Interviewer: The target is a WbuC family cupin fold metalloprotein from Gammaproteobacteria.

Target sequence: MIWINHAAPGTYVRPHRHPHTFELLLPLRGRFVVLNFDDRGTVTHRAILGETCTVLEMAAGTWHAVLSLDTGGIIFEVKHGGYQPVAADDYAHWAPAEGEPGTTELMAWYAQAQVGDSTFAV

Starting minibinder sequence: SRRRYEEDERALAALDAELEERYGGPVDARLVVFDDFDEDELTPEERARILENLGTNALRVVMARLASR

Designer: Every structure here, and every gain, loss or tie in binding, is computed rather than measured.

Interviewer: True or false: E20K with D28E would boost the binder's predicted affinity.

Designer: False; predicted affinity falls sharply, and no reliable complex emerges. The binder's Glu20 only grazes target Met1, but Asp28, on the binder's strand, pairs its backbone with target Lys79 and forms a salt bridge to it. Glutamate keeps the charge but may be too long here, though either mutation could be responsible.

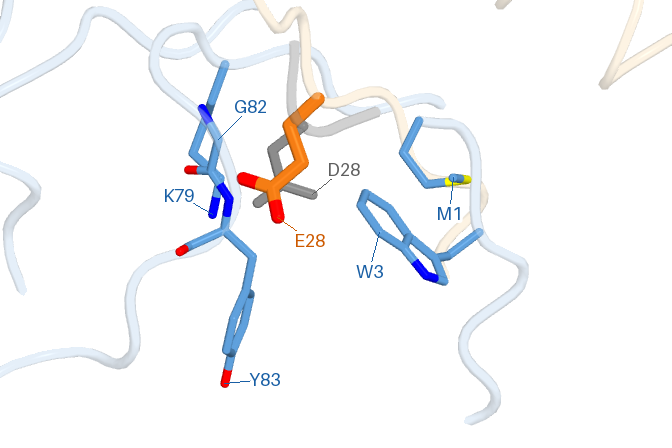
D28E near target Lys79, Gly82 and Tyr83, with the old side chain gray, the new one orange and target residues blue. Dashes in these pictures mark polar contacts in a single prediction; the description keeps to bonds found in a majority of the models.

Interviewer: Is the L31N mutant predicted to bind more tightly or more loosely than the parent?

Designer: Much more loosely, with no dependable pose. The binder's Leu31 sits mid-strand, making backbone hydrogen bonds to target Trp3 and Asn5 while its side chain rests against target Ile4 and Phe76. Asparagine probably fails because it puts a polar amide among those greasy neighbors.

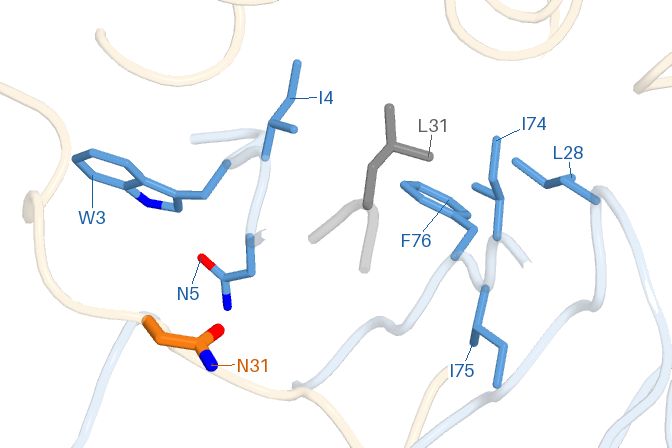
L31N laid onto the parent's pose, near target Ile4, Asn5 and Phe76.

Interviewer: Would a mutant with L12Q, R30M and V32P be expected to bind weaker or stronger?

Designer: Far weaker, most likely; its placement is uncertain. In the parent, Leu12 on the first helix touches target Ile2 and Ile4, Arg30 lies against target Trp3, Glu77 and Tyr83, and Val32 pairs with the backbone of target Ile75. Proline lacks the amide hydrogen used in strand pairing, so it is a natural suspect, but it isn't tested alone.

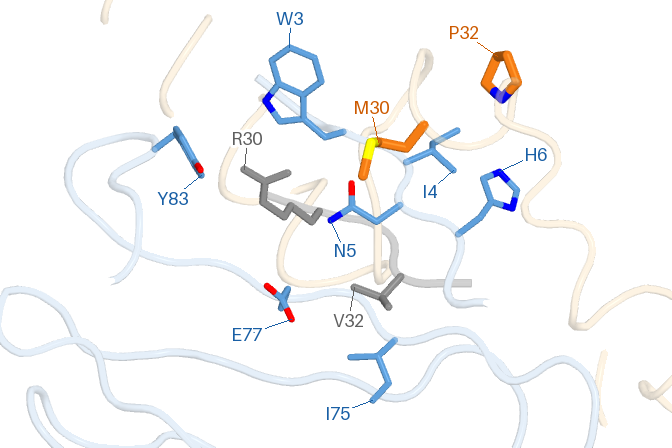
R30M and V32P laid onto the parent's pose, near target Trp3, Ile75 and Glu77.

Interviewer: Do D36V and R69V sacrifice predicted binding strength?

Designer: No, predicted strength improves, and this mutant becomes the parent. In a binder loop, Asp36's backbone bond to target Ala7 gives way to a valine that just brushes target Pro9 and Thr71. At the binder's tail, Val69 keeps arginine's contact with target Phe22 and adds His80. A compact hydrophobic group may suit those rings, but the mutations arrive together.

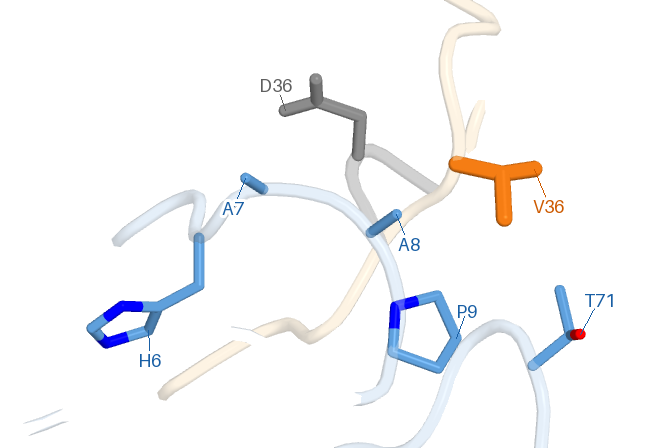
D36V near target Ala7, Pro9 and Thr71.

Interviewer: D16F, V27M and M63E: good idea or bad idea for binding?

Designer: Good idea; predicted affinity rises, and all three carry forward. The binder's Asp16, on the first helix, hydrogen-bonds to the backbone of target Met1, whereas Phe16 lies against target Phe76 and Val78. On the binder's strand, Val27 hardly reaches the target, while Met27 meets target Phe22, Val78 and His80. Binder position 63 makes no lasting contact either way.

The pose also shifts. The binder's Pro26 lets go of target Gly81, and its Leu12, Leu15 and Leu19 gain target Phe76, Leu24 and Phe22, respectively. Fuller coverage of this hydrophobic face plausibly explains the gain.

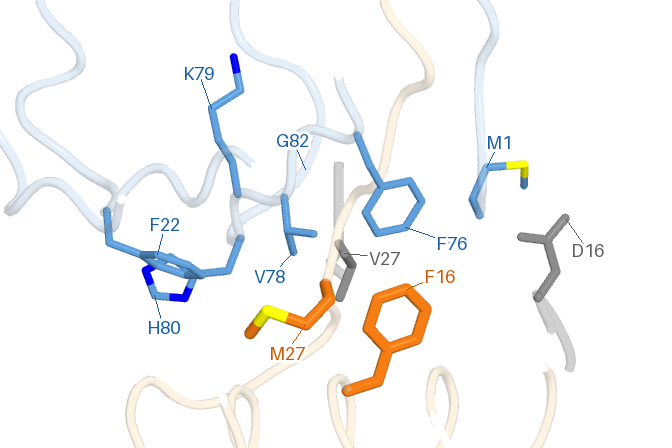
V27M and D16F near target Phe22, Phe76, Val78 and His80.

Interviewer: What is the expected affinity change for L15Y with E46Q?

Designer: A large decrease, with no trustworthy pose. Tyrosine may be too bulky where the binder's Leu15 meets target Leu24. Glutamine also removes the charge that lets Glu46, on the binder's second helix, form a salt bridge with target Arg29. Either could be costly.

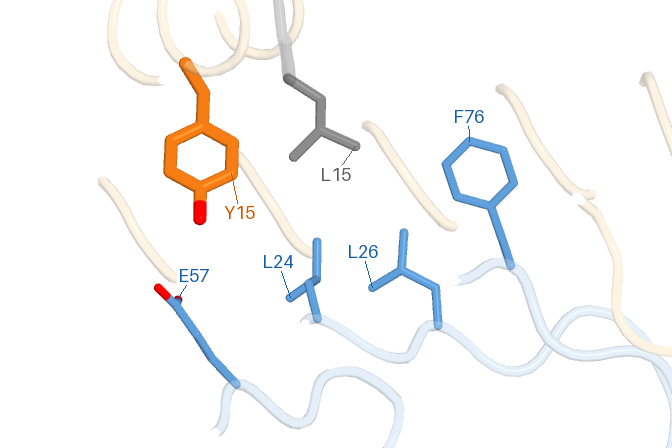
L15Y laid onto the parent's pose, near target Leu24, Leu26 and Phe76.

Interviewer: True or false: V36D would raise predicted affinity.

Designer: True, predicted affinity goes up, and this is the new parent. The binder's Val36 rests on target Pro9, while the restored aspartate has no stable contact. Nearby, binder Glu39 gains a hydrogen bond to target His6. Aspartate may simply suit an exposed loop, though the contacts don't settle it. This hints that R69V drove the earlier gain, but the pose has changed since.

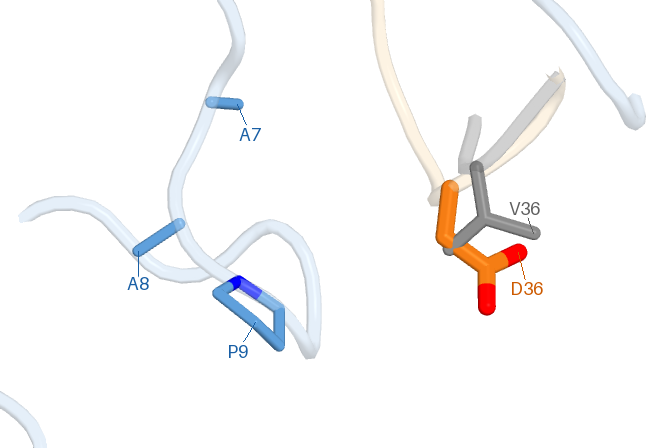
V36D near target Ala7, Ala8 and Pro9.

Interviewer: With Y23M and V32A, is modelled binding tighter or looser?

Designer: Much looser. The binder's Tyr23 lies against target Phe22 and hydrogen-bonds to target Glu57; methionine trades both for target His80. Binder Leu15, Phe16 and Leu19 lose hydrophobic contacts too. Ala32 keeps valine's contacts with target Ile75 and Glu77, so I suspect the missing tyrosine, although alanine is also a poorer strand former.

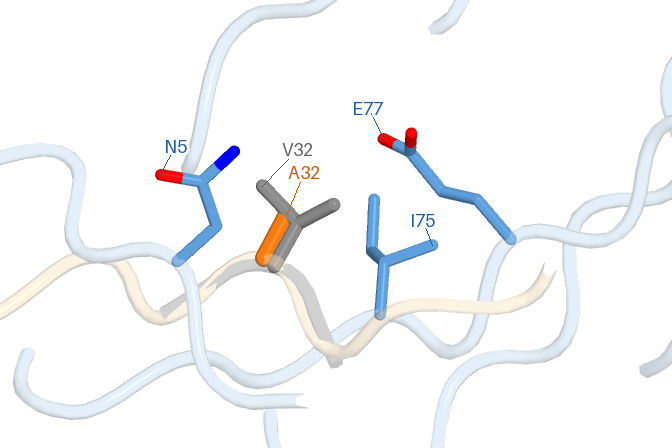
V32A near target Asn5, Ile75 and Glu77.

Interviewer: Would the E46I mutant be predicted to bind weaker or stronger than the parent?

Designer: Much weaker, most likely. The binder's Glu46 loses its salt bridge to target Arg29, and isoleucine finds no lasting partner. Binder Phe37 and Glu39 also lose target Ile74 and His6. Both mutants that remove this charge fare badly, which suggests the charge itself matters.

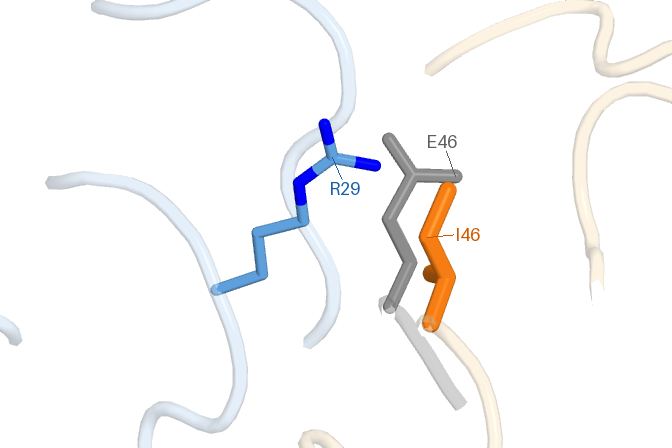
E46I near target Arg29.

Interviewer: Does A29I give up binding strength in the model?

Designer: Yes, a great deal of predicted strength. Like alanine, the binder's Ile29 pairs with the backbone of target Trp3 and touches target Phe76, and it adds target Ile2. But binder Leu12 loses target Phe76, and binder Val61 loses target Leu24. The larger side chain probably wedges the helices away, so an extra contact need not help.

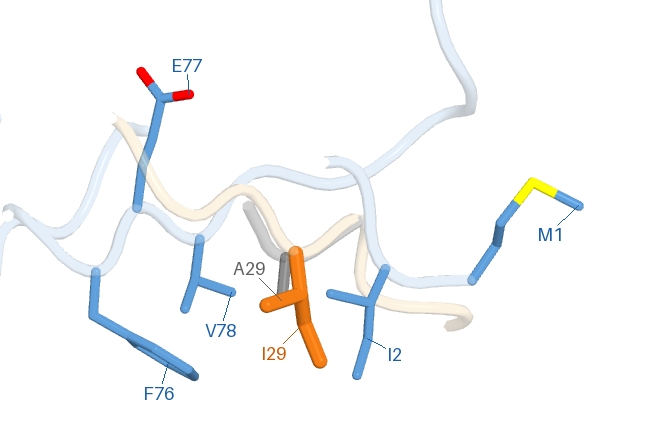
A29I near target Ile2, Phe76 and Val78.

Interviewer: P26R with F34T: good idea or bad idea?

Designer: Neither, really. Predicted binding holds steady, and the parent stays. In the loop before the binder's strand, Pro26 skims the target, while Arg26 makes a backbone bond to target Gly81. At the strand's far end, Thr34 gives up phenylalanine's packing against target Phe32, Val66, Ser68 and Ile75, but hydrogen-bonds to the backbone of target Gly72 and Gly73. The new bonds may offset the lost packing.

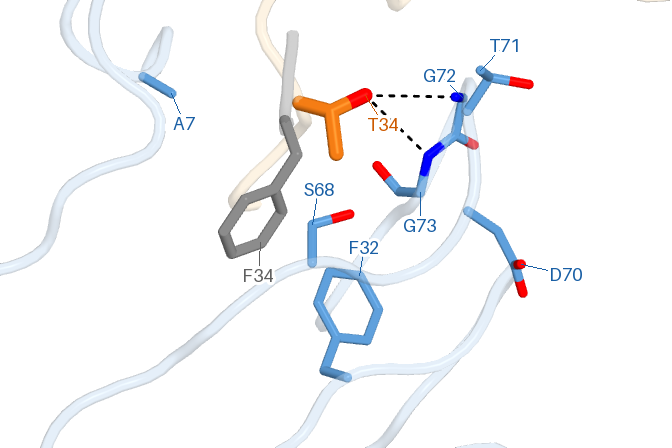
F34T near target Phe32, Ser68, Gly72 and Gly73.

Interviewer: What affinity change is expected for R22V?

Designer: A steep decrease. Arg22, on the binder's first helix, forms a salt bridge with target Glu57, which valine cannot do. Binder Arg65 picks up that glutamate, yet binder Leu15 and Leu19 lose target Leu24 and Phe22. The original bridge seems to hold this particular helix in place.

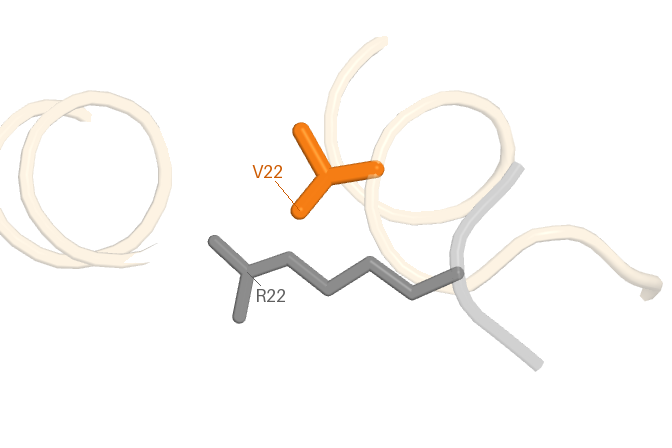
R22V with the old binder laid onto the new pose, and no target residue close enough to draw.

Interviewer: True or false: F16H would strengthen predicted binding.

Designer: False; predicted affinity goes far down. The binder's His16 leaves target Phe76 and Val78 for Met1 and Ile2, bonding to the Met1 backbone much as the original aspartate does. Binder Leu15 and Leu19 lose their packing as well. A ring alone is apparently insufficient, and this site seems to need a hydrophobic one.

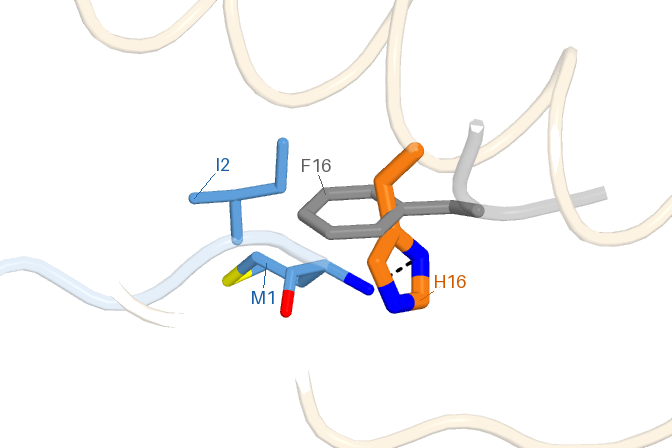
F16H near target Met1 and Ile2, with the old binder laid onto the new pose.

Interviewer: Do F16N, R30T and E39T make predicted binding tighter or looser?

Designer: Far looser. The binder's Asn16 also abandons target Phe76 and Val78, turning to target Ile2, and the helix's leucines lose contacts. Binder Thr30 keeps the backbone bond to target Glu77 but loses arginine's packing on target Trp3, and Thr39 drops the bond to target His6. The pattern resembles F16H, though all three mutations may contribute.

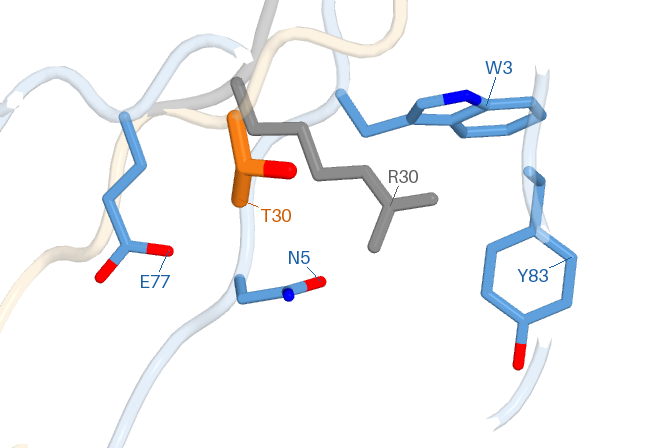
R30T near target Trp3, Glu77 and Tyr83.

Interviewer: Would Y23L, A29V and F37M together be expected to bind weaker or stronger?

Designer: Much weaker, most likely. The binder's Leu23 keeps target Phe22 and adds His80, but cannot hydrogen-bond to target Glu57. Binder Val29 adds target Ile2, as isoleucine does, and Leu12 again loses target Phe76. In the binder's loop, Met37 gives up phenylalanine's hold on target Gly72 and Ile74 and only grazes target His6. The blame can't be divided.

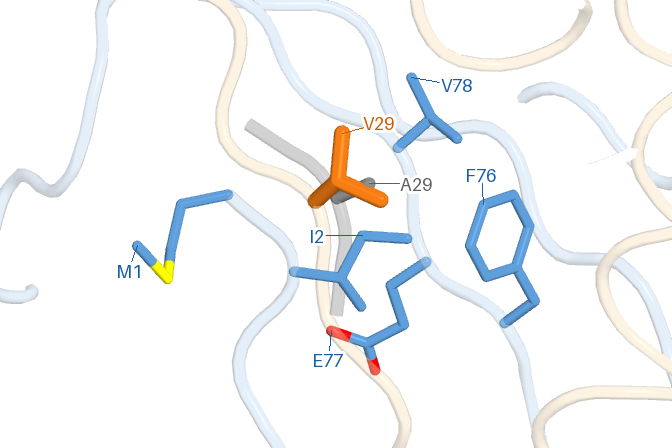
A29V near target Ile2, Phe76 and Val78.

Interviewer: Is predicted strength sacrificed by F16H, M27A and F37V?

Designer: Yes, heavily, and no convincing pose remains. F16H is already costly alone. Alanine is presumably too short to replace the binder's Met27 against target Phe22, Val78 and His80, and valine offers less surface than Phe37 to target Ile74. Their separate effects are unknown.

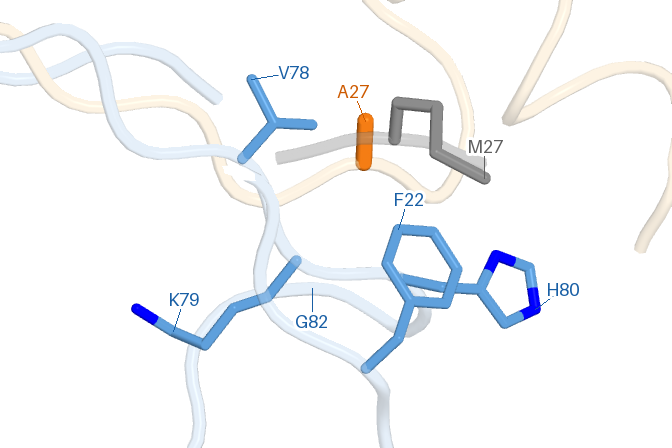
M27A near target Phe22, Val78 and His80.

Interviewer: D28E, A29M and N57F: good idea or bad idea?

Designer: Bad idea; predicted binding drops sharply, with no reliable pose. The binder's Asp28 hydrogen-bonds to the backbone of target Gly82, and glutamate may overreach. Methionine may crowd target Phe76, where binder Ala29 fits. Asn57, on the binder's second helix, touches target Leu26 and bonds to the backbone of target Pro27, a bond phenylalanine's side chain cannot make. Any of these could matter.

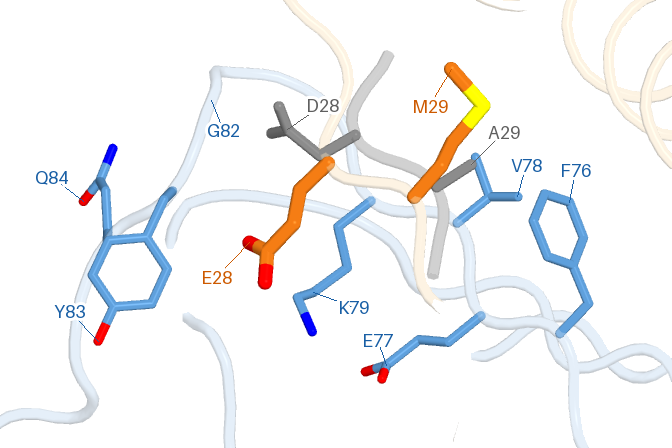
D28E and A29M near target Phe76, Lys79 and Gly82.

Interviewer: Which design comes out best overall?

Designer: The parent formed by V36D. It differs from the start by D16F, V27M, M63E and R69V, has a confidently modelled interface, and is predicted to bind far better.

Final sequence: SRRRYEEDERALAALFAELEERYGGPMDARLVVFDDFDEDELTPEERARILENLGTNALRVVEARLASV

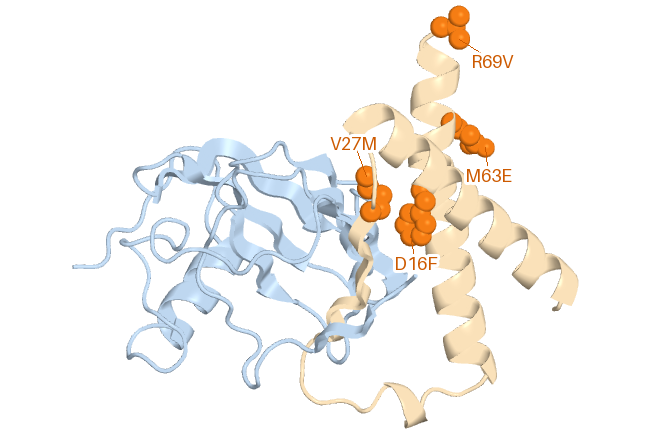
The final complex, with the target pale blue, the binder pale orange and side chains that differ from the start as orange spheres.

Interviewer: What does this target want from a binder?

Designer: The predictions favor a strand, binder residues 28 to 34, whose backbone pairs with target Trp3 to Ala7 on one side and Gly73 to Lys79 on the other. It does best with a small Ala29 and a hydrophobic Leu31 beside target Phe76. They also favor covering target Phe22, Leu24, Phe76 and Val78 with hydrophobic side chains, notably binder Phe16, supported by Met27 and leucines 12, 15 and 19. Around that patch, they favor binder Arg22 and Tyr23 facing target Glu57, and binder Glu46 facing target Arg29.

Binder position 36 does better with aspartate than valine, and positions 26 and 34 tolerate change, at least together. The predictions argue against polar residues at binder positions 16 and 31, extra bulk at 29, and removing either salt bridge. Less certainly, since these come only in combinations, avoid proline within the strand, glutamate at 28 and tyrosine at 15.